Student: The target is homogentisate 1,2-dioxygenase from Sphingomonadales: MLLTALALTIAVPQCRTYDVRLPAPLAGWTRTAGALDTGGAVTLHAGRDGALSTTVRIRKAGTYGIALSEPGWIDLAPARGKALESVAHGHGPECTTIRKIVRYKLRPGTYRVTVNKLKATRARLMLVRY

The starting nanobody, numbered sequentially along its chain, is: EVQLVESGGGVVQPGGSLRLSCAASGFTLSSWYMYWYRQAAGIERELIARIYSSGTTDYVDSVKGRFTISRDNSENTMYLQMNSLRAEDTGLYYCAKDDLDPKGRDEEIWGQGTLVTVSS

Predicted complex (target, then binder):
């Protein structure tokens, strides 16, 4: 009479695979890119001060995200001007190497992206278009 | 005020076990992604384990199968059970809360750490 007593055992969920079945705007995360763009993720190296920077070109007005693989502070600024305020932020999906995504409303132009307070020596970044 | 206090570190022999605690105050621990990091002398802190708000867990390969995150919501406390400890597990262990600043910046909130020494 030991029917189904074993059915009470629920395994603690654990990530078994990573970066699979990403939502469409994030699909490029698993592809390697040479620069920050929507088609794939770029790996950039942090200096000893925990900072990295790059540029990104925005061709069409819209809402964009900067996806980051590590803890860190993201700033985005036009080539001339102050850092923009983000319009939204949040975690990456569970069981992914995306740590967070910060969203901005952008006009066409060239922008500087900086990440500060990095503890890692390198990080992956991707431009996300919504 | 958000606070995290780590405890449970100590000196153990290789192959031994320890259970670390991370007592949280100022927020509901189970509503957030929570992390364990470790830092060996002269090395950057490394993420070793994560528990999502859903309860799903995630581990780096070097600790997978040996370390287990759990939490006790009634005590607002997260745990790290460490088994089969090795000399390379020696270091200062920190718990961290993901803190998403409403202005689009985030910085993890950390405790002071608890020291784990694995030596014969």
């Amino acid at each position: 009479m030991l029917l189904t007593a074993l059915a009470l055992t629920i395994a603690v969920p654990q990530c078994r695979t990573y970066d699979v079945r990403l939502p469409a705007p994030l699909a490029g995360w698993t592809r390697t890119a040479g620069a920050l763009d929507t088609g794939g993720a770029v790996t950039l190296h942090a200096g000893r001060d925990g900072a990295l920077s790059t540029t990104v070109r925005i061709r069409k007005a819209g809402t964009y995200g900067i996806a980051l693989s590590e803890p860190g502070w993201i700033d985005l600024a036009p080539a001339r001007g102050k850092a923009l305020e983000s319009v939204a932020h949040g975690h990456g999906p569970e069981c992914t190497t995306i740590r967070k995504i910060v969203r901005y409303k952008l006009r066409p132009g060239t922008y500087r992206v900086t990440v500060n307070k990095l503890k890692a020596t390198r990080a992956r970044l991707m431009l996300v278009r919504y | 005020e958000v606070q995290l206090v780590e405890s449970g570190g100590g000196v153990v022999q290789p192959g031994g076990s320890l259970r670390l605690s991370c007592a949280a105050s100022g927020f509901t621990l189970s509503s957030w992604y929570m992390y364990w990091y470790r830092q060996a002398a002269g090395i950057e802190r490394e993420l070793i384990a994560r528990i999502y708000s859903s309860g799903t867990t995630d581990y780096v390969d070097s600790v997978k199968g040996r370390f287990t995150i759990s939490r006790d919501n009634s005590e607002n406390t997260m745990y790290l059970q460490m088994n089969s400890l090795r000399a390379e597990d020696t270091g200062l262990y920190y718990c961290a809360k993901d803190d998403l600043d409403p202005k689009g910046r985030d910085e993890e909130i950390w405790g002071q750490g608890t020291l784990v020494t694995v030596s014969s």

Tutor: The interfaces are modelled and the binding effects predicted from them, so neither is measured.

Student: What do the binder edits D98G and L100K do in the first trial?

Tutor: They are computed to be strongly unfavorable. The binder's Asp98 hydrogen-bonds to target His91, while its Leu100 lies across target His89, Gly90 and His91. The variant has no reliable pose, perhaps because glycine removes that bond and lysine brings charge into a packing site. The start remains the running best.

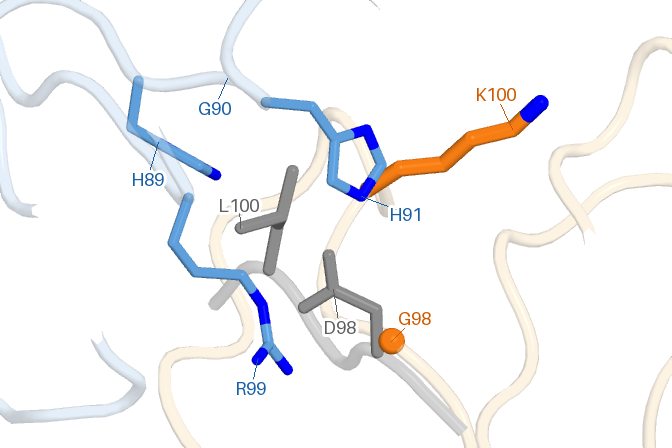
D98G and L100K overlaid on the earlier pose near target His89, Gly90, His91 and Arg99, with old side chains gray, new ones orange and target residues blue. Only one of the repeated predictions is pictured each time, with dashes for its possible hydrogen bonds; the discussion ignores those that don't recur across predictions.

Student: What about Y33W with D58A?

Tutor: This pair is computed to be favorable and becomes the running best. Trp33 keeps the contact with target His91, possibly offering it a broader ring. Ala58 gives up a hydrogen bond to target Tyr18 but still rests against Cys15 and Tyr18, so that bond seems dispensable.

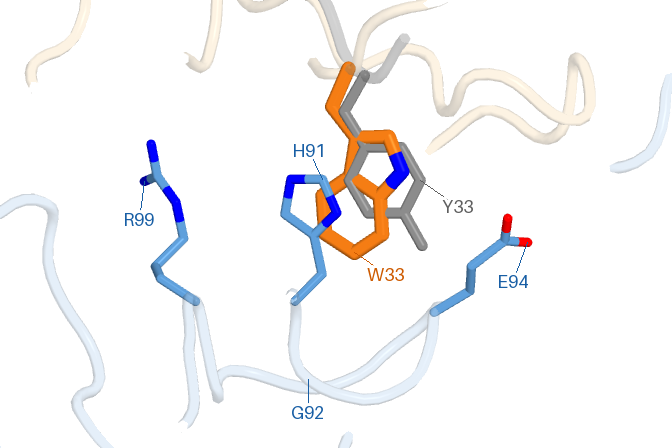
Y33W beside target His91, Gly92 and Glu94.

Student: And Y35E with S54N?

Tutor: The computed effect is strongly unfavorable, with no dependable pose. Tyr35 hydrogen-bonds to target Arg99 and leans against it, and Ser54 hydrogen-bonds to target Glu94. Glutamate could complement arginine's charge, but may be a poor substitute for a ring.

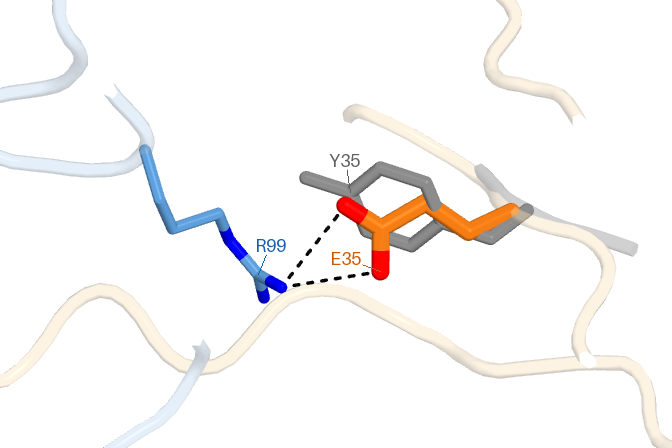
Y35E beside target Arg99.

Student: How do P102K and R105S fare?

Tutor: They are computed to be about neutral and are not kept. Either side chain at binder position 102 only grazes target His89. Serine preserves arginine's contact with target Trp73, although the binder's Asp106 loses a backbone hydrogen bond to that residue.

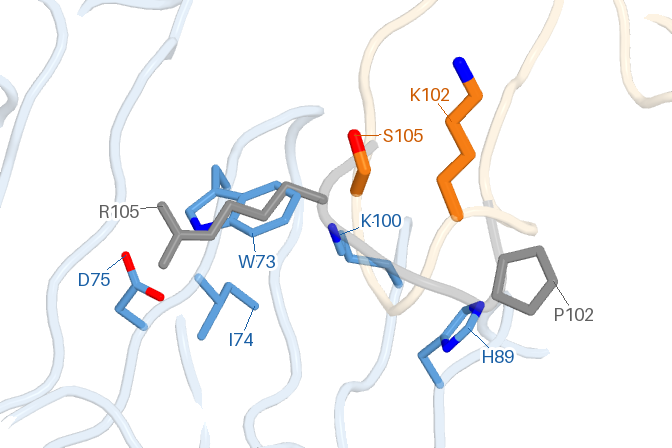
P102K and R105S near target Trp73, Asp75 and His89.

Student: What happens with T56V and P102S?

Tutor: Together they are computed to be favorable, giving a new running best. Valine replaces threonine's hydroxyl with a methyl, staying against target Pro13 while leaving Gln14, and may suit the nonpolar proline better. Ser102 still only skims target His89, and the binder's Tyr52 loses contact with target Cys15, so the contacts don't clearly explain the gain.

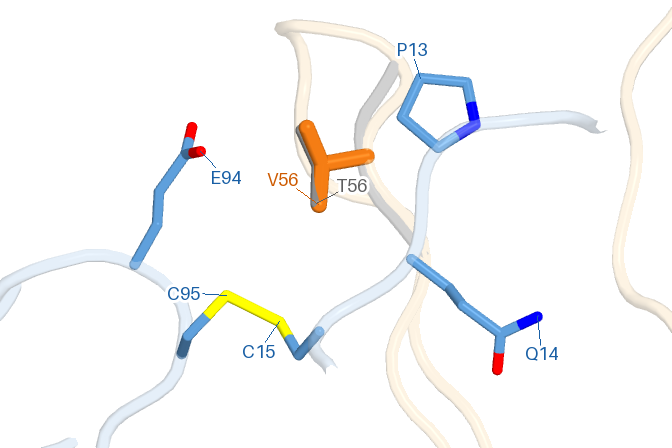
T56V near target Pro13, Gln14 and Cys15.

Student: And T57H with R105G?

Tutor: That trial is computed to be unfavorable. His57 keeps the backbone pairing with target Pro13 and Cys15 and touches Gln14, but threonine's side-chain hydrogen bond to the Pro13 backbone disappears. Gly105 forfeits the salt bridge to target Asp75 and the packing and hydrogen bond with Trp73. These losses may outweigh a new contact between binder Glu107 and target Lys117.

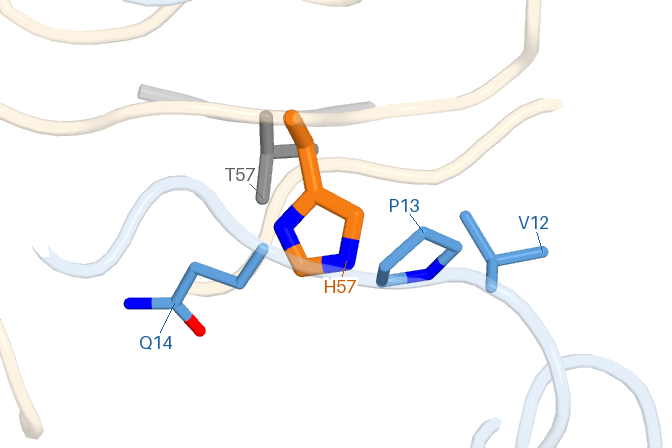
T57H beside target Val12, Pro13 and Gln14.

Student: What comes of Y52K and D101Q?

Tutor: They are computed to be highly unfavorable, leaving no trustworthy pose. Tyr52 sits against target Glu94 and Cys95 and hydrogen-bonds to the Cys95 backbone, a fit that flexible lysine may not reproduce. Asp101 reaches target His89 through its own backbone, which glutamine could in principle retain.

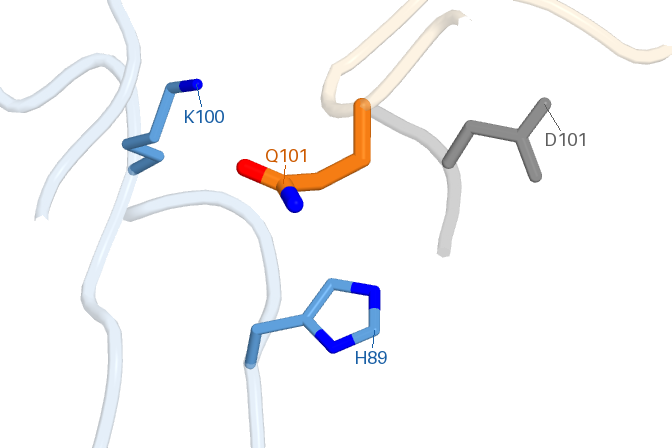
D101Q overlaid on the earlier pose near target His89 and Lys100.

Student: How about T57Y with R105L?

Tutor: The computed result is unfavorable. Tyr57 keeps the backbone pairing and lies against target Pro13 and Gln14, but lacks threonine's side-chain bond. Leu105 still contacts target Trp73, without the hydrogen bond or the Asp75 salt bridge. Binder Glu107 again touches target Lys117, yet packing apparently doesn't replace the lost polar contacts.

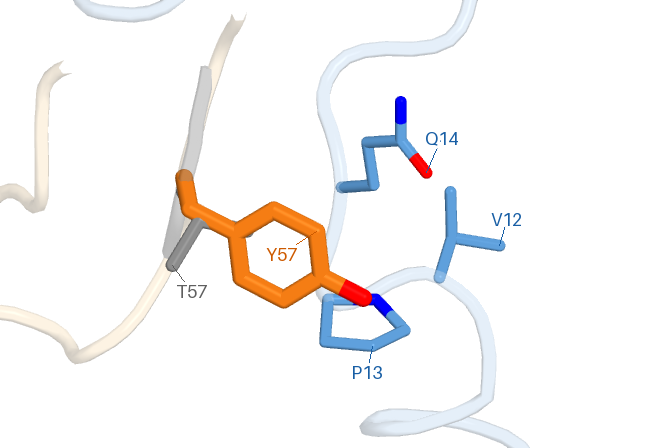
T57Y near target Val12, Pro13 and Gln14.

Student: What do W33Y and V56T do?

Tutor: Restoring these starting residues is computed to be unfavorable. In the running best, Trp33 spans target His91 and Glu94, whereas tyrosine reaches only His91. Thr56 regains target Gln14. This suggests that the larger ring, the nonpolar valine or both are useful.

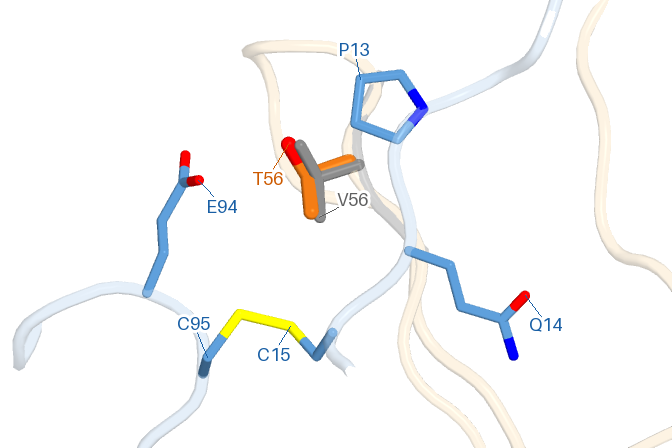
V56T beside target Pro13, Gln14 and Cys15.

Student: And Y52K with S102Y?

Tutor: This combination is computed to be strongly unfavorable and cannot be placed reliably. Ser102 has little contact with target His89 to lose, so removing Tyr52 from target Glu94 and Cys95 seems the likelier cause, though added bulk at binder position 102 could contribute.

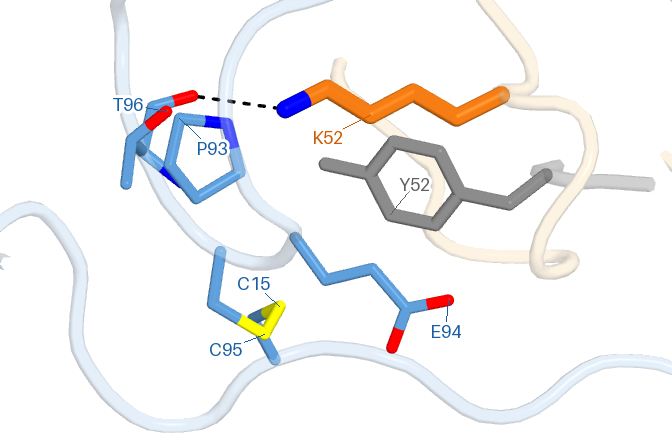
Y52K near target Glu94, Cys95 and Thr96.

Student: What about Y52N with E107D?

Tutor: The outcome is computed to be very unfavorable, with no credible pose. Asparagine is probably too short to reproduce Tyr52's bond to the target backbone. Shortening the binder's Glu107 may also strain its salt bridge with target Lys117.

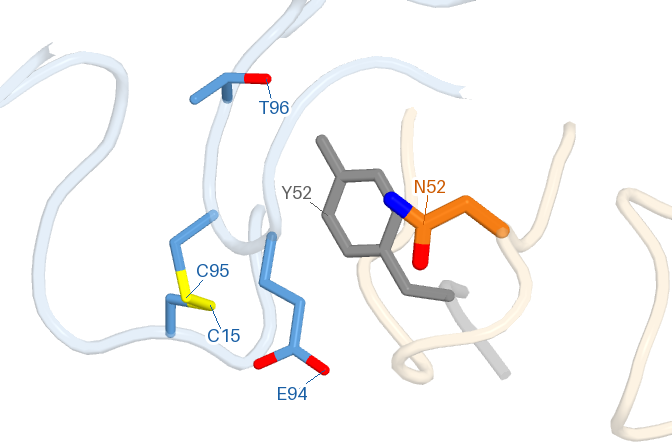
Y52N beside target Cys15, Glu94 and Cys95.

Student: How do Y35E and Y52N behave together?

Tutor: They are computed to be strongly unfavorable. The binder loses the rings facing target Arg99 and the Glu94–Cys95 loop. Smaller polar groups may leave those spaces unfilled, but there is no reliable pose to inspect.

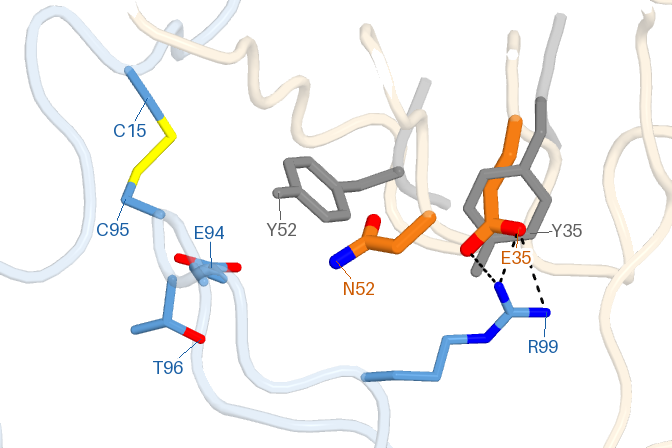
Y35E and Y52N near target Glu94, Cys95 and Arg99.

Student: And Y35L with G104A?

Tutor: These edits are computed to be unfavorable. Leu35 has no lasting contact with target Arg99, and binder Glu44 loses its hydrogen bonds to target Thr121. Ala104 keeps its backbone bond to target Lys100 and adds packing against His89 and Val102, while binder Leu100 also reaches target Lys100. The added packing apparently fails to compensate.

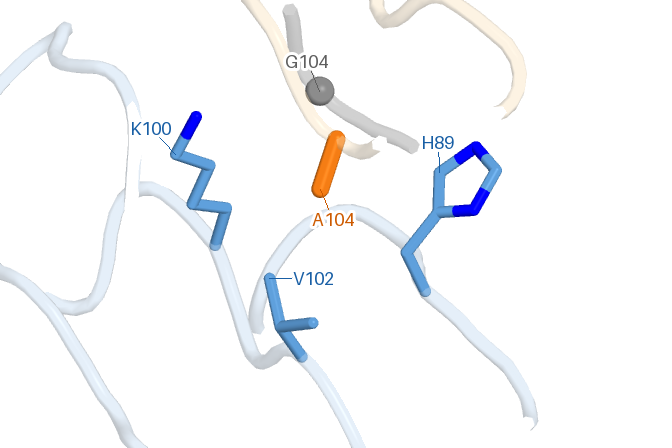
G104A among target His89, Lys100 and Val102.

Student: What happens with W33Y and K103P?

Tutor: The pair is computed to be unfavorable. Pro103 settles against target His89, which lysine only brushes, but Tyr33 lacks tryptophan's reach to target Glu94. Binder Asp98 also loses its salt bridge with target Arg99. Both trials containing W33Y point toward tryptophan, though neither isolates it.

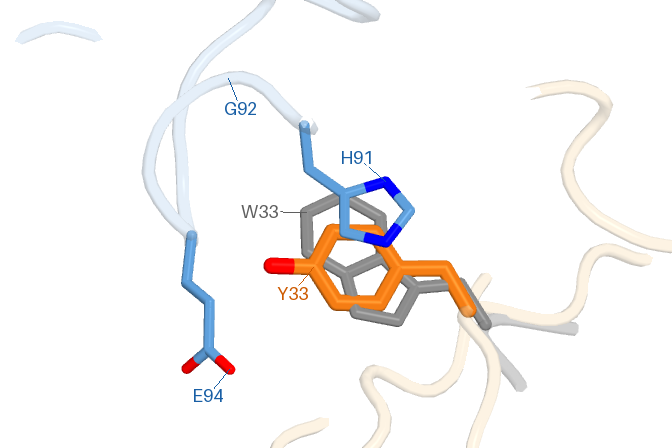
W33Y beside target His91, Gly92 and Glu94.

Student: How about D98L with K103W?

Tutor: Their computed effect is strongly unfavorable, and no convincing pose emerges. Leucine cannot make Asp98's hydrogen bond to target His91 or its salt bridge with Arg99. Together with the D98G trial, this suggests the carboxylate matters, although bulky Trp103 might also crowd target Ser86 and His89.

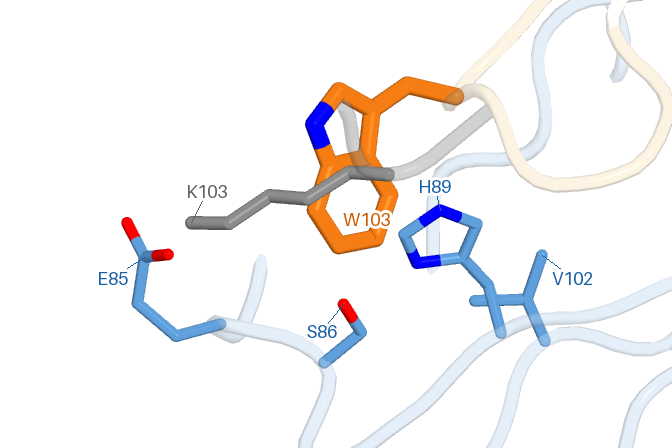
K103W overlaid on the earlier pose near target Glu85, Ser86 and His89.

Student: And Y52N with R105M?

Tutor: This variant is computed to be highly unfavorable, without a dependable pose. Uncharged methionine cannot form arginine's salt bridge with target Asp75, and asparagine removes the ring against target Glu94 and Cys95. Other Arg105 replacements retain a pose, which casts more suspicion on Y52N.

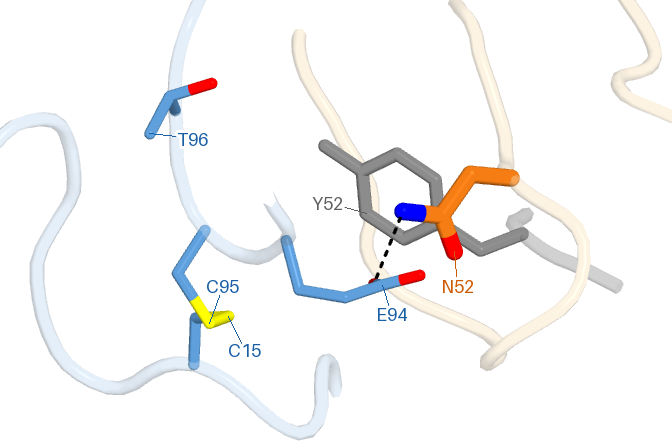
Y52N near target Glu94, Cys95 and Thr96.

Student: What do W32Y and Y35H do?

Tutor: They are computed to be favorable and are carried forward. Neither residue at binder position 32 contacts the target consistently, and His35 only grazes target Arg99, losing tyrosine's hydrogen bond. Binder Leu100 gains contact with target Lys100. However, the binder's Arg50 comes near the like-charged Arg99, its Glu44 loses the bonds to target Thr121, and its Asp98 stops packing against target His91. The contacts don't explain this gain.

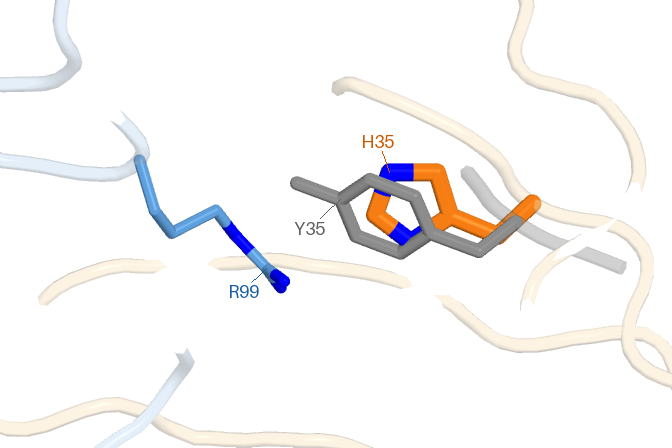
Y35H beside target Arg99.

Student: Which design is best overall?

Tutor: The one carrying W32Y, Y33W, Y35H, T56V, D58A and P102S. It is computed to be far more favorable than the start, with a confidently predicted interface: EVQLVESGGGVVQPGGSLRLSCAASGFTLSSYWMHWYRQAAGIERELIARIYSSGVTAYVDSVKGRFTISRDNSENTMYLQMNSLRAEDTGLYYCAKDDLDSKGRDEEIWGQGTLVTVSS

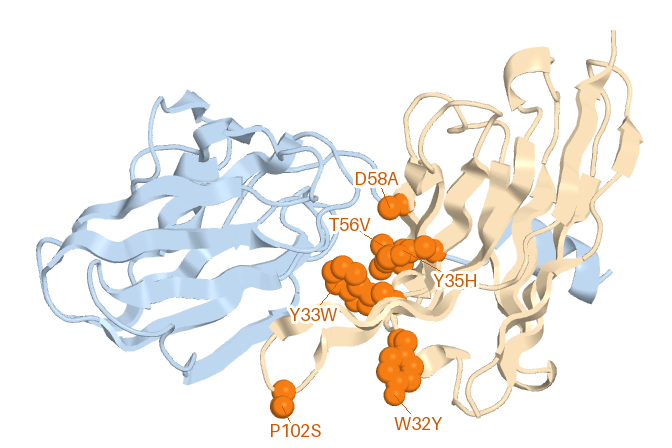
The final complex, with the target pale blue, the binder pale orange and side chains that differ from the start as orange spheres.

Student: What does this target want from a binder?

Tutor: Because the edits come in pairs, individual preferences are inferences. In CDR1, the predictions favor a broad ring at 33 against target His91. Position 35 seems to prefer histidine or tyrosine over leucine or glutamate, without needing a hydrogen bond to target Arg99.

In CDR2, they favor Tyr52 and Ser54 at the target's Glu94–Cys95 loop, Thr57 bonded to the target's Pro13 backbone, and small nonpolar side chains at 56 and 58 against target Pro13, Cys15 and Tyr18.

In CDR3, they favor acidic Asp98 facing target His91 and Arg99, and nonpolar Leu100 across target His89 to His91. The unedited Asp106 and Glu108 pair with target Lys100 and Arg99. Arg105 engages target Trp73 and Asp75, though serine appears tolerated in an earlier design.

The predictions argue against replacing the binder's Tyr52 with lysine or asparagine, removing its Asp98 carboxylate, or combining a bulky residue at 57 with the loss of Arg105.